Engineer: The target is a lysozyme inhibitor LprI family protein from Azotobacter chroococcum.

Target sequence: MKKISYFLAVNFLVFSLPIHAGQQENNSCERVSSSQQIFECSNVEREKADQLLNNVYRELITRIVKQYKSDPGLKDAYTQKIKESQRLWIKLRDANCNLETFEIEAGTQAYETTFNKCVARSSIERATYLKKISPEI

Starting minibinder sequence: VKNPREDFLIDLRLDLESQGLPYDNLKKIFPPDDYAEVMRLIDDAAAAAVERGATPEEIDRMADEVAAKIMEIAERVAQ

Here is the predicted structure of the unmutated complex.
């Protein structure tokens, strides 16, 4: 089937496109201006970092299961140690982020924002560490 | 174990995440009736872990069993 691309690009559309003013309500978290937006975007940051870490954890378990398919005992021991490490890290993360928020009044958006950002940062660092365990060749 | 409920929920989350089912999105993933069944499974097991003062090994097995049941429901819903 041939394409018919004739000429419809007439240049008197040069002003073209009329007002495309703005978009209200873009949800870009790169430019927040209110404390409510800062708080909401901290939840988005945490959610994205949580998704990253969860994907990295799943990929790690998957590659260990694949790599040790012929040795079920070693597969089970390795995946159990990885799970134990992750369990302890979750508890340490929460303790550290409570430490970071120690001087911020609990129950405030400033507290929740700071805690969420701490969790997000820690989760990205943890994901980086987990990627180094038994990498694919 | 100091907080069997918390430890069970951590283990369950890790088991589900390792199988590609995000714990924080269970409500979005399941239709309402199936979500209610999923939450009943979770709440019943968490309560059982508290009631019997489950050891870490018991909590790990309980989380694995509940994760397996949730995955069966997810597979049924996907058909």
């Amino acid at each position: 089937m041939k394409k018919i691309s004739y000429f419809l690009a007439v240049n008197f559309l040069v002003f073209s496109l009329p007002i495309h003013a703005g978009q209200q309500e873009n949800n870009s978290c790169e430019r927040v201006s209110s404390s409510q937006q800062i708080f909401e975007c901290s939840n988005v940051e945490r959610e994205k970092a949580d998704q990253l870490l969860n994907n990295v954890y799943r990929e790690l378990i998957t590659r260990i299961v694949k790599q040790y398919k012929s040795d079920p005992g070693l597969k089970d021991a390795y995946t159990q140690k990885i799970k134990e490490s992750q369990r302890l890290w979750i508890k340490l993360r929460d303790a550290n982020c409570n430490l970071e928020t120690f001087e911020i009044e609990a129950g405030t958006q400033a507290y929740e924002t700071t805690f969420n950002k701490c969790v997000a940062r820690s989760s990205i660092e943890r994901a980086t560490y987990l990627k180094k365990i038994s990498p694919e060749i | 174990v100091k907080n069997p409920r918390e430890d069970f929920l951590i283990d369950l989350r890790l088991d589900l995440e390792s199988q590609g089912l995000p714990y924080d999105n269970l409500k979005k993933i399941f239709p309402p009736d199936d979500y209610a069944e999923v939450m009943r499974l979770i709440d019943d097991a968490a309560a059982a872990a508290v009631e019997r003062g489950a050891t870490p090994e018991e909590i790990d097995r309980m989380a694995d069993e509940v994760a397996a049941k949730i995955m069966e429901i997810a597979e049924r819903v996907a058909q």

Analyst: All structures and effects described here come from a predictive model, and real binding may differ.

Engineer: What is the verdict on glutamate in place of Asp15, in the binder's first helix?

Analyst: Unfavourable; predicted binding goes down. Glutamate keeps the salt bridge to target Lys83, but the binder moves, its Asp11 loses touch with Lys83, and its Glu17 loses a hydrogen bond to target Asn54. The longer side chain may hold the charge pair at its neighbours' expense.

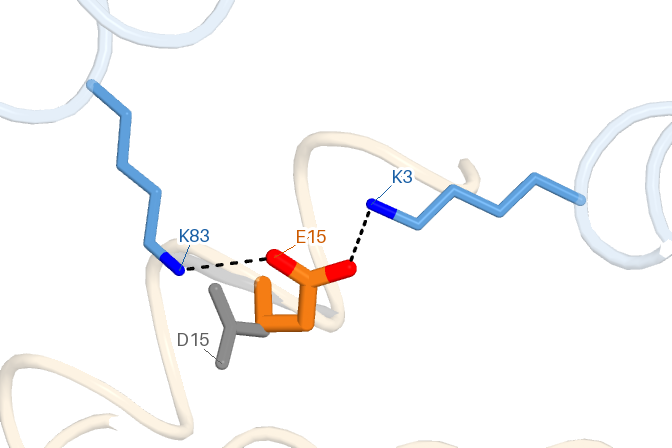
Glutamate in place of Asp15 with target Lys3 and Lys83, the old binder overlaid on the new pose (old side chain gray, new orange, target residues blue). Each close-up shows one of several predicted models, with close polar atoms joined by dashes; the discussion ignores those that don't recur across predictions.

Engineer: True or false: aspartate in place of Leu14, with glycine in place of Asp60, weakens binding.

Analyst: True, predicted binding falls sharply, and no reliable complex emerges. Binder Leu14 nestles among target Tyr57, Lys83, Gln86, Arg87 and Ile90, while Asp60, in the binder's third helix, pairs with Lys83. Burying a charge or losing that pairing could each be costly.

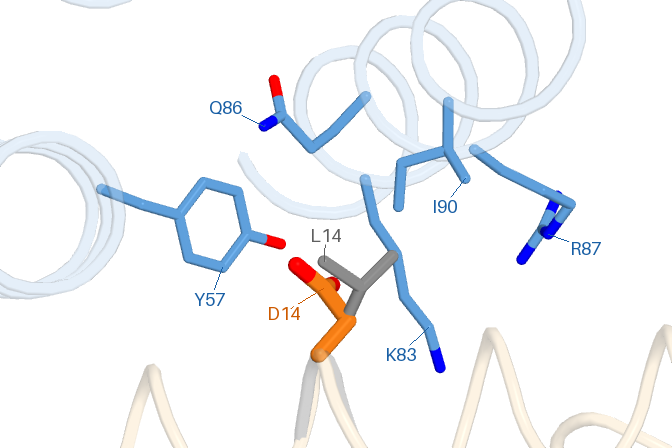
Aspartate in place of Leu14, overlaid on the earlier pose, with target Tyr57, Lys83, Gln86, Arg87 and Ile90.

Engineer: Does asparagine in place of Asp11, with methionine in place of Asp60, gain or lose affinity?

Analyst: It loses much of its predicted affinity, and its placement becomes uncertain. Binder Asp11 pairs with target Arg87, and Asp60 with target Lys83. Neutral side chains cannot form those salt bridges, though the two effects can't be separated.

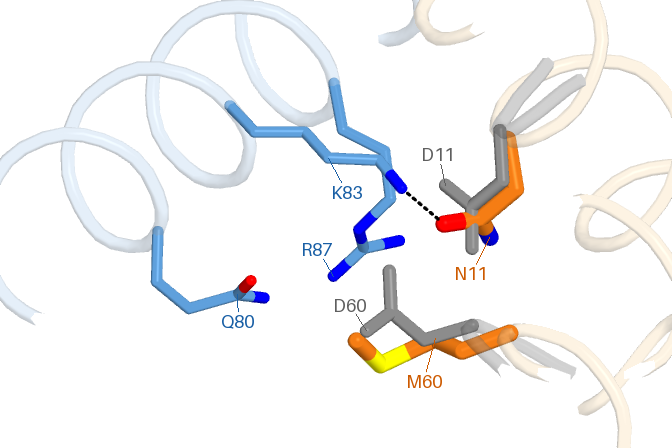
Asparagine in place of Asp11 and methionine in place of Asp60, with target Gln80, Lys83 and Arg87.

Engineer: What do you expect from asparagine in place of Asp15?

Analyst: Greatly diminished binding is expected, with no dependable docking. Asparagine is nearly the same size as aspartate but uncharged, which suggests that the attraction to target Lys83 matters.

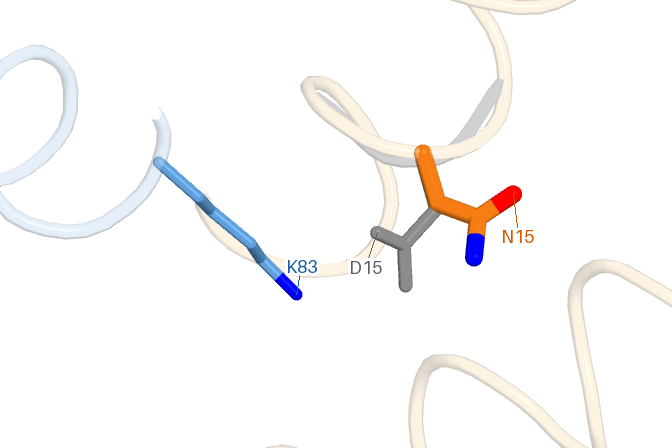
Asparagine in place of Asp15, overlaid on the earlier pose, with target Lys83.

Engineer: And your verdict on glutamine in place of Asp15?

Analyst: Very unfavourable; predicted binding drops steeply and the arrangement is again unresolved. Both amides fare worse than glutamate, so at this position opposite target Lys83, losing the charge appears costlier than adding length.

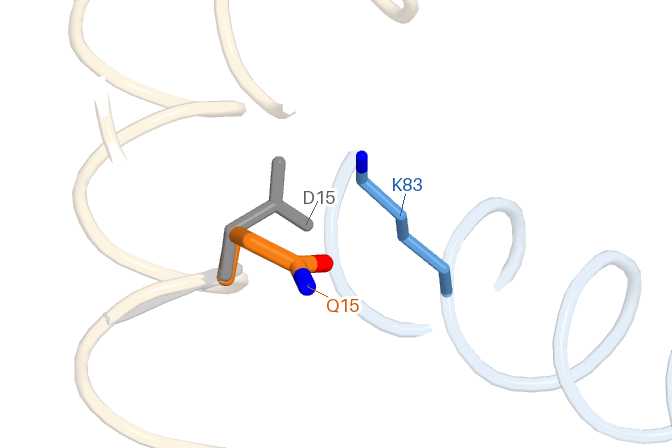
Glutamine in place of Asp15, overlaid on the earlier pose, with target Lys83.

Engineer: True or false: with glutamate in place of Asp11, the binder falls short of the best design so far.

Analyst: True, it is predicted to bind far less well, without a trustworthy fit. Binder Asp11 rests against target Lys83 while bridging to Arg87. Glutamate preserves the charge, so its extra reach is the likely problem.

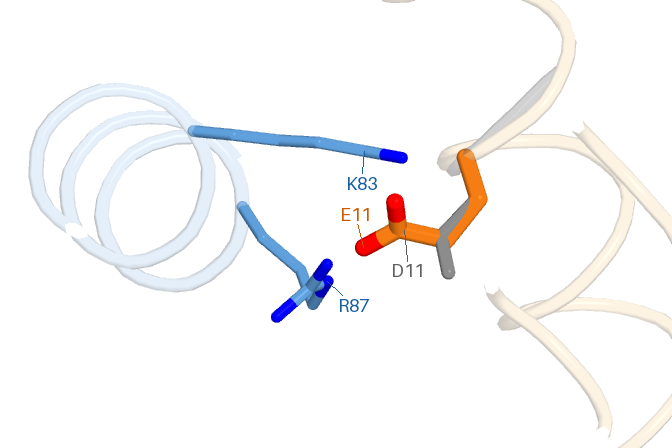
Glutamate in place of Asp11, overlaid on the earlier pose, with target Lys83 and Arg87.

Engineer: Is affinity gained or lost with that same replacement plus tryptophan in place of Leu14?

Analyst: Predicted affinity is lost, heavily, and no convincing complex forms. Tryptophan might crowd the leucine's site between target Tyr57 and Ile90. But glutamate alone already does comparable damage, so we learn only that tryptophan doesn't rescue it.

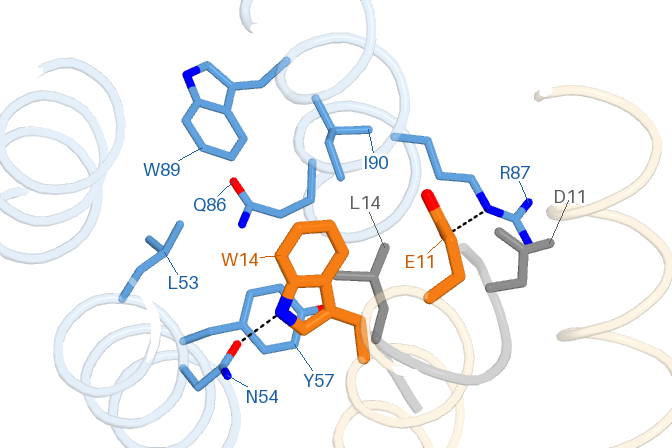
Tryptophan in place of Leu14 and glutamate in place of Asp11, with target residues including Tyr57, Gln86, Arg87 and Ile90.

Engineer: What is the expected outcome of serine in place of Asp7, early in the first helix?

Analyst: Improved binding is predicted, making this the best design so far. Binder Asp7 has a salt bridge to target Lys91, whereas serine makes no lasting contact, and the binder docks differently. Giving up that bridge may allow a better overall fit.

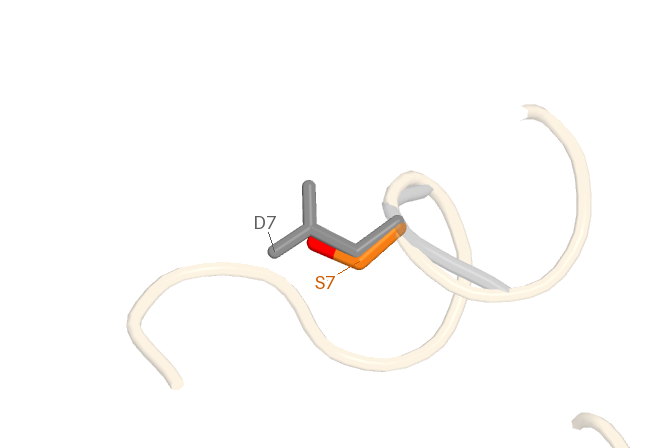
Serine in place of Asp7, the old binder overlaid on the new pose, with no target residue near enough to draw.

Engineer: How do you judge adding glutamine in place of both Asn25 and Arg52?

Analyst: Favourably; predicted binding rises, and both replacements are carried forward with Ser7. Binder position 25 lies in a loop and 52 in the second helix, and neither touches the target consistently before or after. The binder repositions somewhat, but the contacts don't explain the gain.

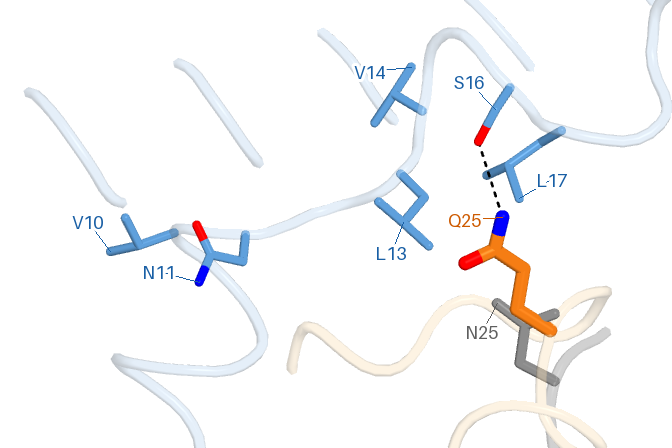
Glutamine in place of Asn25, with target residues including Asn11, Leu13, Val14 and Leu17.

Engineer: True or false: alanine in place of Ser18, in the first helix, reduces binding.

Analyst: True, and the predicted loss is large. Binder Ser18 only grazes target Tyr57, Ile61, Thr79 and Lys83. Alanine settles against Ile61, but the binder takes up another orientation. That nonpolar contact may come at the price of a poorer overall arrangement in this design.

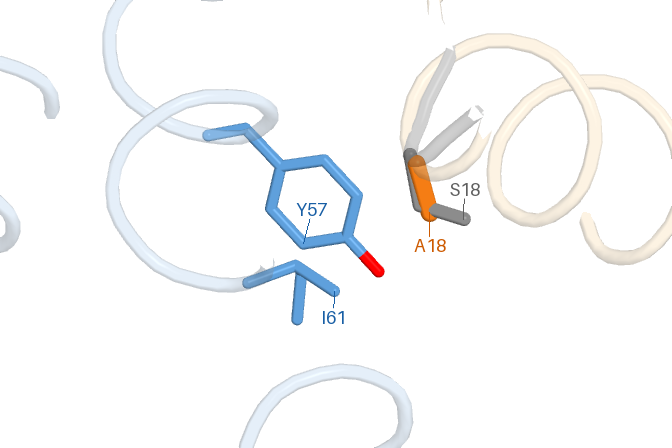
Alanine in place of Ser18, the old binder overlaid on the new pose, with target Tyr57 and Ile61.

Engineer: Does affinity rise or fall with asparagine in place of Tyr23 and proline in place of Ala78?

Analyst: It falls a long way in the prediction, and the binder is displaced. Its loop residue Tyr23 brushes target Arg58, and asparagine brushes Arg58 and Leu13. Binder position 78, ending the third helix, has no regular target contact either way. Losing the aromatic ring or disturbing the helix could matter, but the contacts say little.

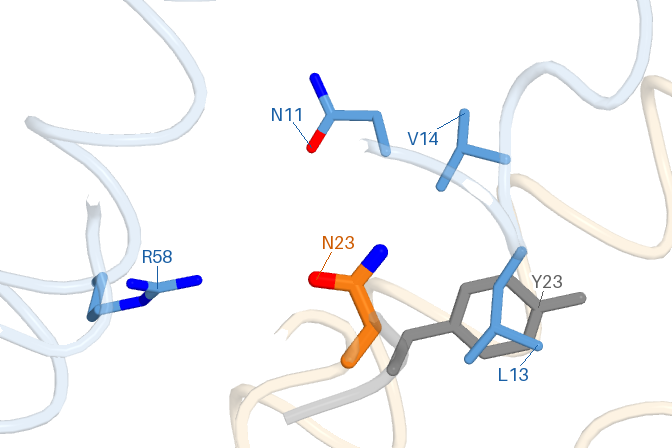
Asparagine in place of Tyr23, with target Asn11, Leu13, Val14 and Arg58.

Engineer: What should we expect from glycine in place of Asp24, in that loop?

Analyst: Much weaker binding is expected. Binder Asp24 starts out near the like-charged target Asp50, but in the best design so far it forms a salt bridge with target Arg58. Glycine loses that contact and the docking changes, suggesting that the aspartate anchors the loop.

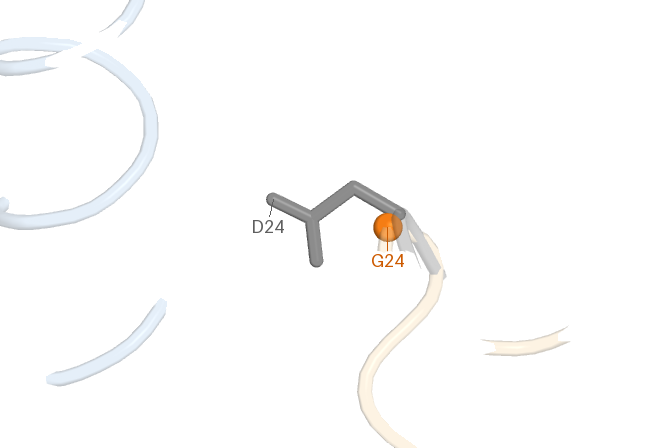
Glycine in place of Asp24, the old binder overlaid on the new pose, with no target residue near enough to draw.

Engineer: What verdict does tryptophan in place of Asp15 get?

Analyst: Strongly unfavourable; predicted binding plunges, leaving no credible placement. Binder Asp15 by now bridges to both target Lys83 and Arg87. A bulky neutral ring cannot supply those charge pairs, consistent with the earlier rounds at this position.

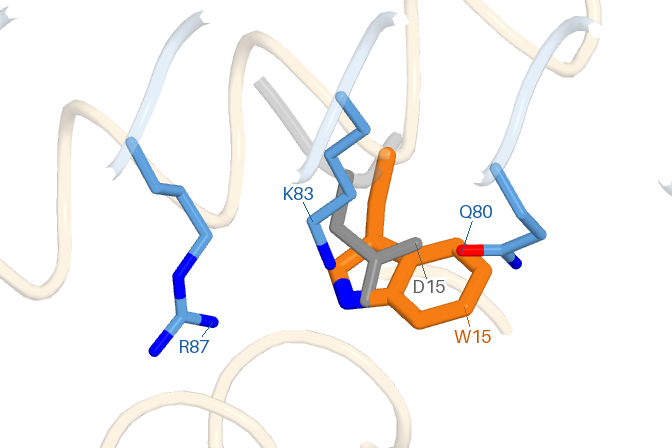
Tryptophan in place of Asp15, with target Gln80, Lys83 and Arg87.

Engineer: True or false: alanine in place of Asp24 binds less well than the best design so far.

Analyst: True, far less well by prediction, and the docking is uncertain. Alanine is less flexible than glycine, yet both do badly. That points to the missing carboxylate opposite target Arg58, more than to a loosened loop.

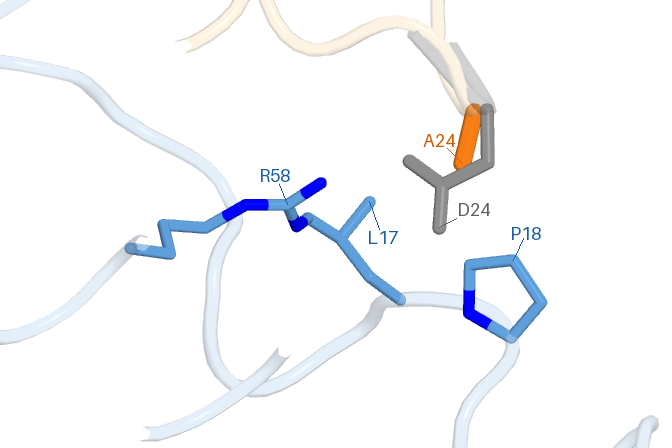
Alanine in place of Asp24, overlaid on the earlier pose, with target Leu17, Pro18 and Arg58.

Engineer: Do histidine in place of Arg13 and glutamate in place of Asp24 gain or lose affinity?

Analyst: They lose a great deal of predicted affinity, with no well-defined complex. Binder Arg13, in the first helix, lies against target Asn54, though close to the like-charged Arg58. Histidine could ease that repulsion but spoil the packing, and glutamate could overshoot the loop's bridge to Arg58. Either may be responsible.

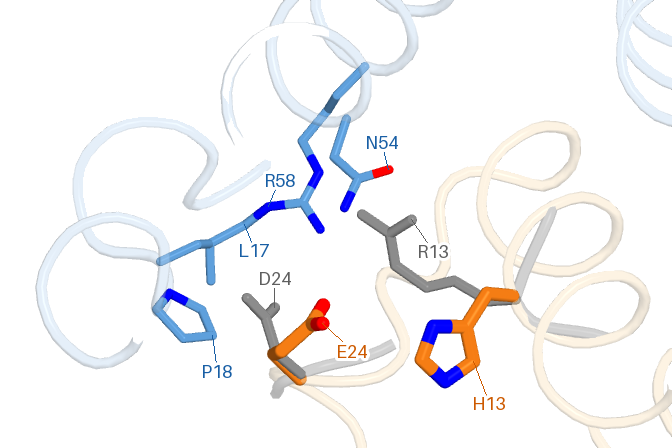
Glutamate in place of Asp24 and histidine in place of Arg13, overlaid on the earlier pose, with target Leu17, Pro18, Asn54 and Arg58.

Engineer: What is the expected result of glutamate in place of Asp60?

Analyst: Better predicted binding, so this becomes the best design so far. Binder Asp60 now pairs with target Lys91, the former partner of binder Asp7. Glutamate keeps that bridge and also leans against target Arg87. Here the extra length seems to help span the gap from the third helix.

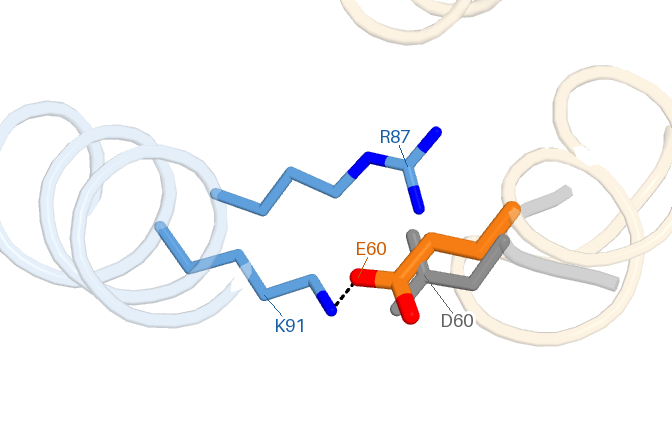
Glutamate in place of Asp60, with target Arg87 and Lys91.

Engineer: Your verdict on glycine in place of Arg13, together with alanine in place of Ser18?

Analyst: Unfavourable; predicted binding goes far down. Binder position 13 gives up its contact with target Asn54 and only skims Phe15, while position 18 trades target Lys83 for Ile61 as the binder reorients. Glycine may also weaken the helix, but this round alone can't apportion the loss.

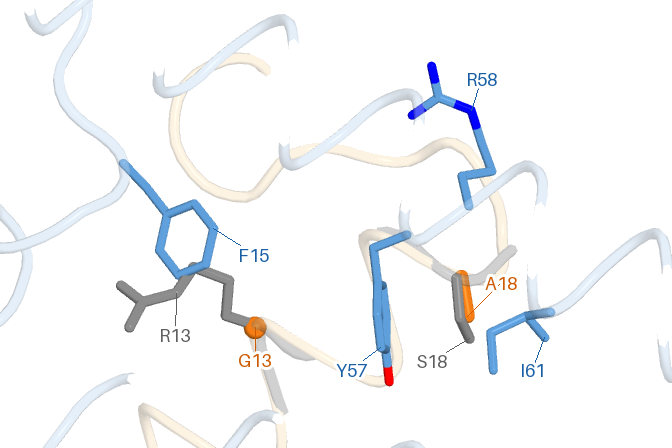
Alanine in place of Ser18 and glycine in place of Arg13, the old binder overlaid on the new pose, with target Phe15, Tyr57, Arg58 and Ile61.

Engineer: True or false: alanine in place of Ser18, alone on the design carrying Glu60, lowers binding.

Analyst: False; it is predicted to bind about as well, and serine stays. Where serine rests on target Lys83, alanine lightly touches Tyr57, Ile61, Thr79 and Lys83, and binder Asp15 loses its bridge to target Arg87. Alanine's effect thus seems to depend on the surrounding design, and the previous round's loss probably involves Gly13, alone or in combination.

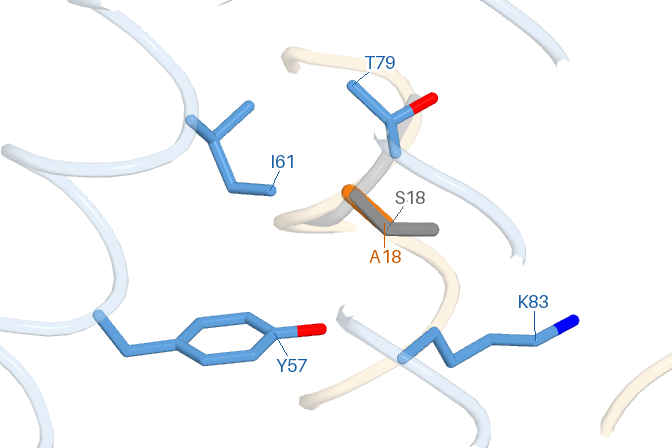
Alanine in place of Ser18, with target Tyr57, Ile61, Thr79 and Lys83.

Engineer: Which design is best overall?

Analyst: The one with serine in place of Asp7, glutamine in place of Asn25 and Arg52, and glutamate in place of Asp60. It is predicted to bind far better than the start, with a confidently modelled interface.

Final sequence: VKNPRESFLIDLRLDLESQGLPYDQLKKIFPPDDYAEVMRLIDDAAAAAVEQGATPEEIERMADEVAAKIMEIAERVAQ

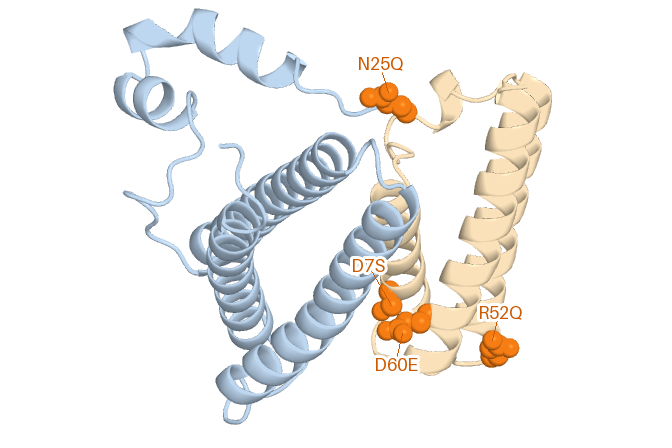
The whole final complex, target pale blue and binder pale orange, with side chains that differ from the start as orange spheres.

Engineer: So what does this target want from a binder?

Analyst: The predictions favor well-placed acids around a nonpolar anchor. Binder Leu14 sits against target Tyr57, Gln86 and Arg87, although it is never replaced on its own. Binder Asp11 pairs with target Arg87, Asp15 and Asp64 with Lys83 and Arg87, Glu17 and Asp24 with Arg58, and Glu60 with Lys91. Binder Arg13 adds packing against target Asn54, and Ser18 against Lys83.

Length matters as well as charge: the predictions prefer aspartate at binder positions 11 and 15, but glutamate at 60. They argue against neutral side chains at 15 and 24, and suggest caution over removing Arg13 or Ser18. At position 7 they favor serine over aspartate, so a salt bridge is worth keeping only when it suits the fit of the whole binder.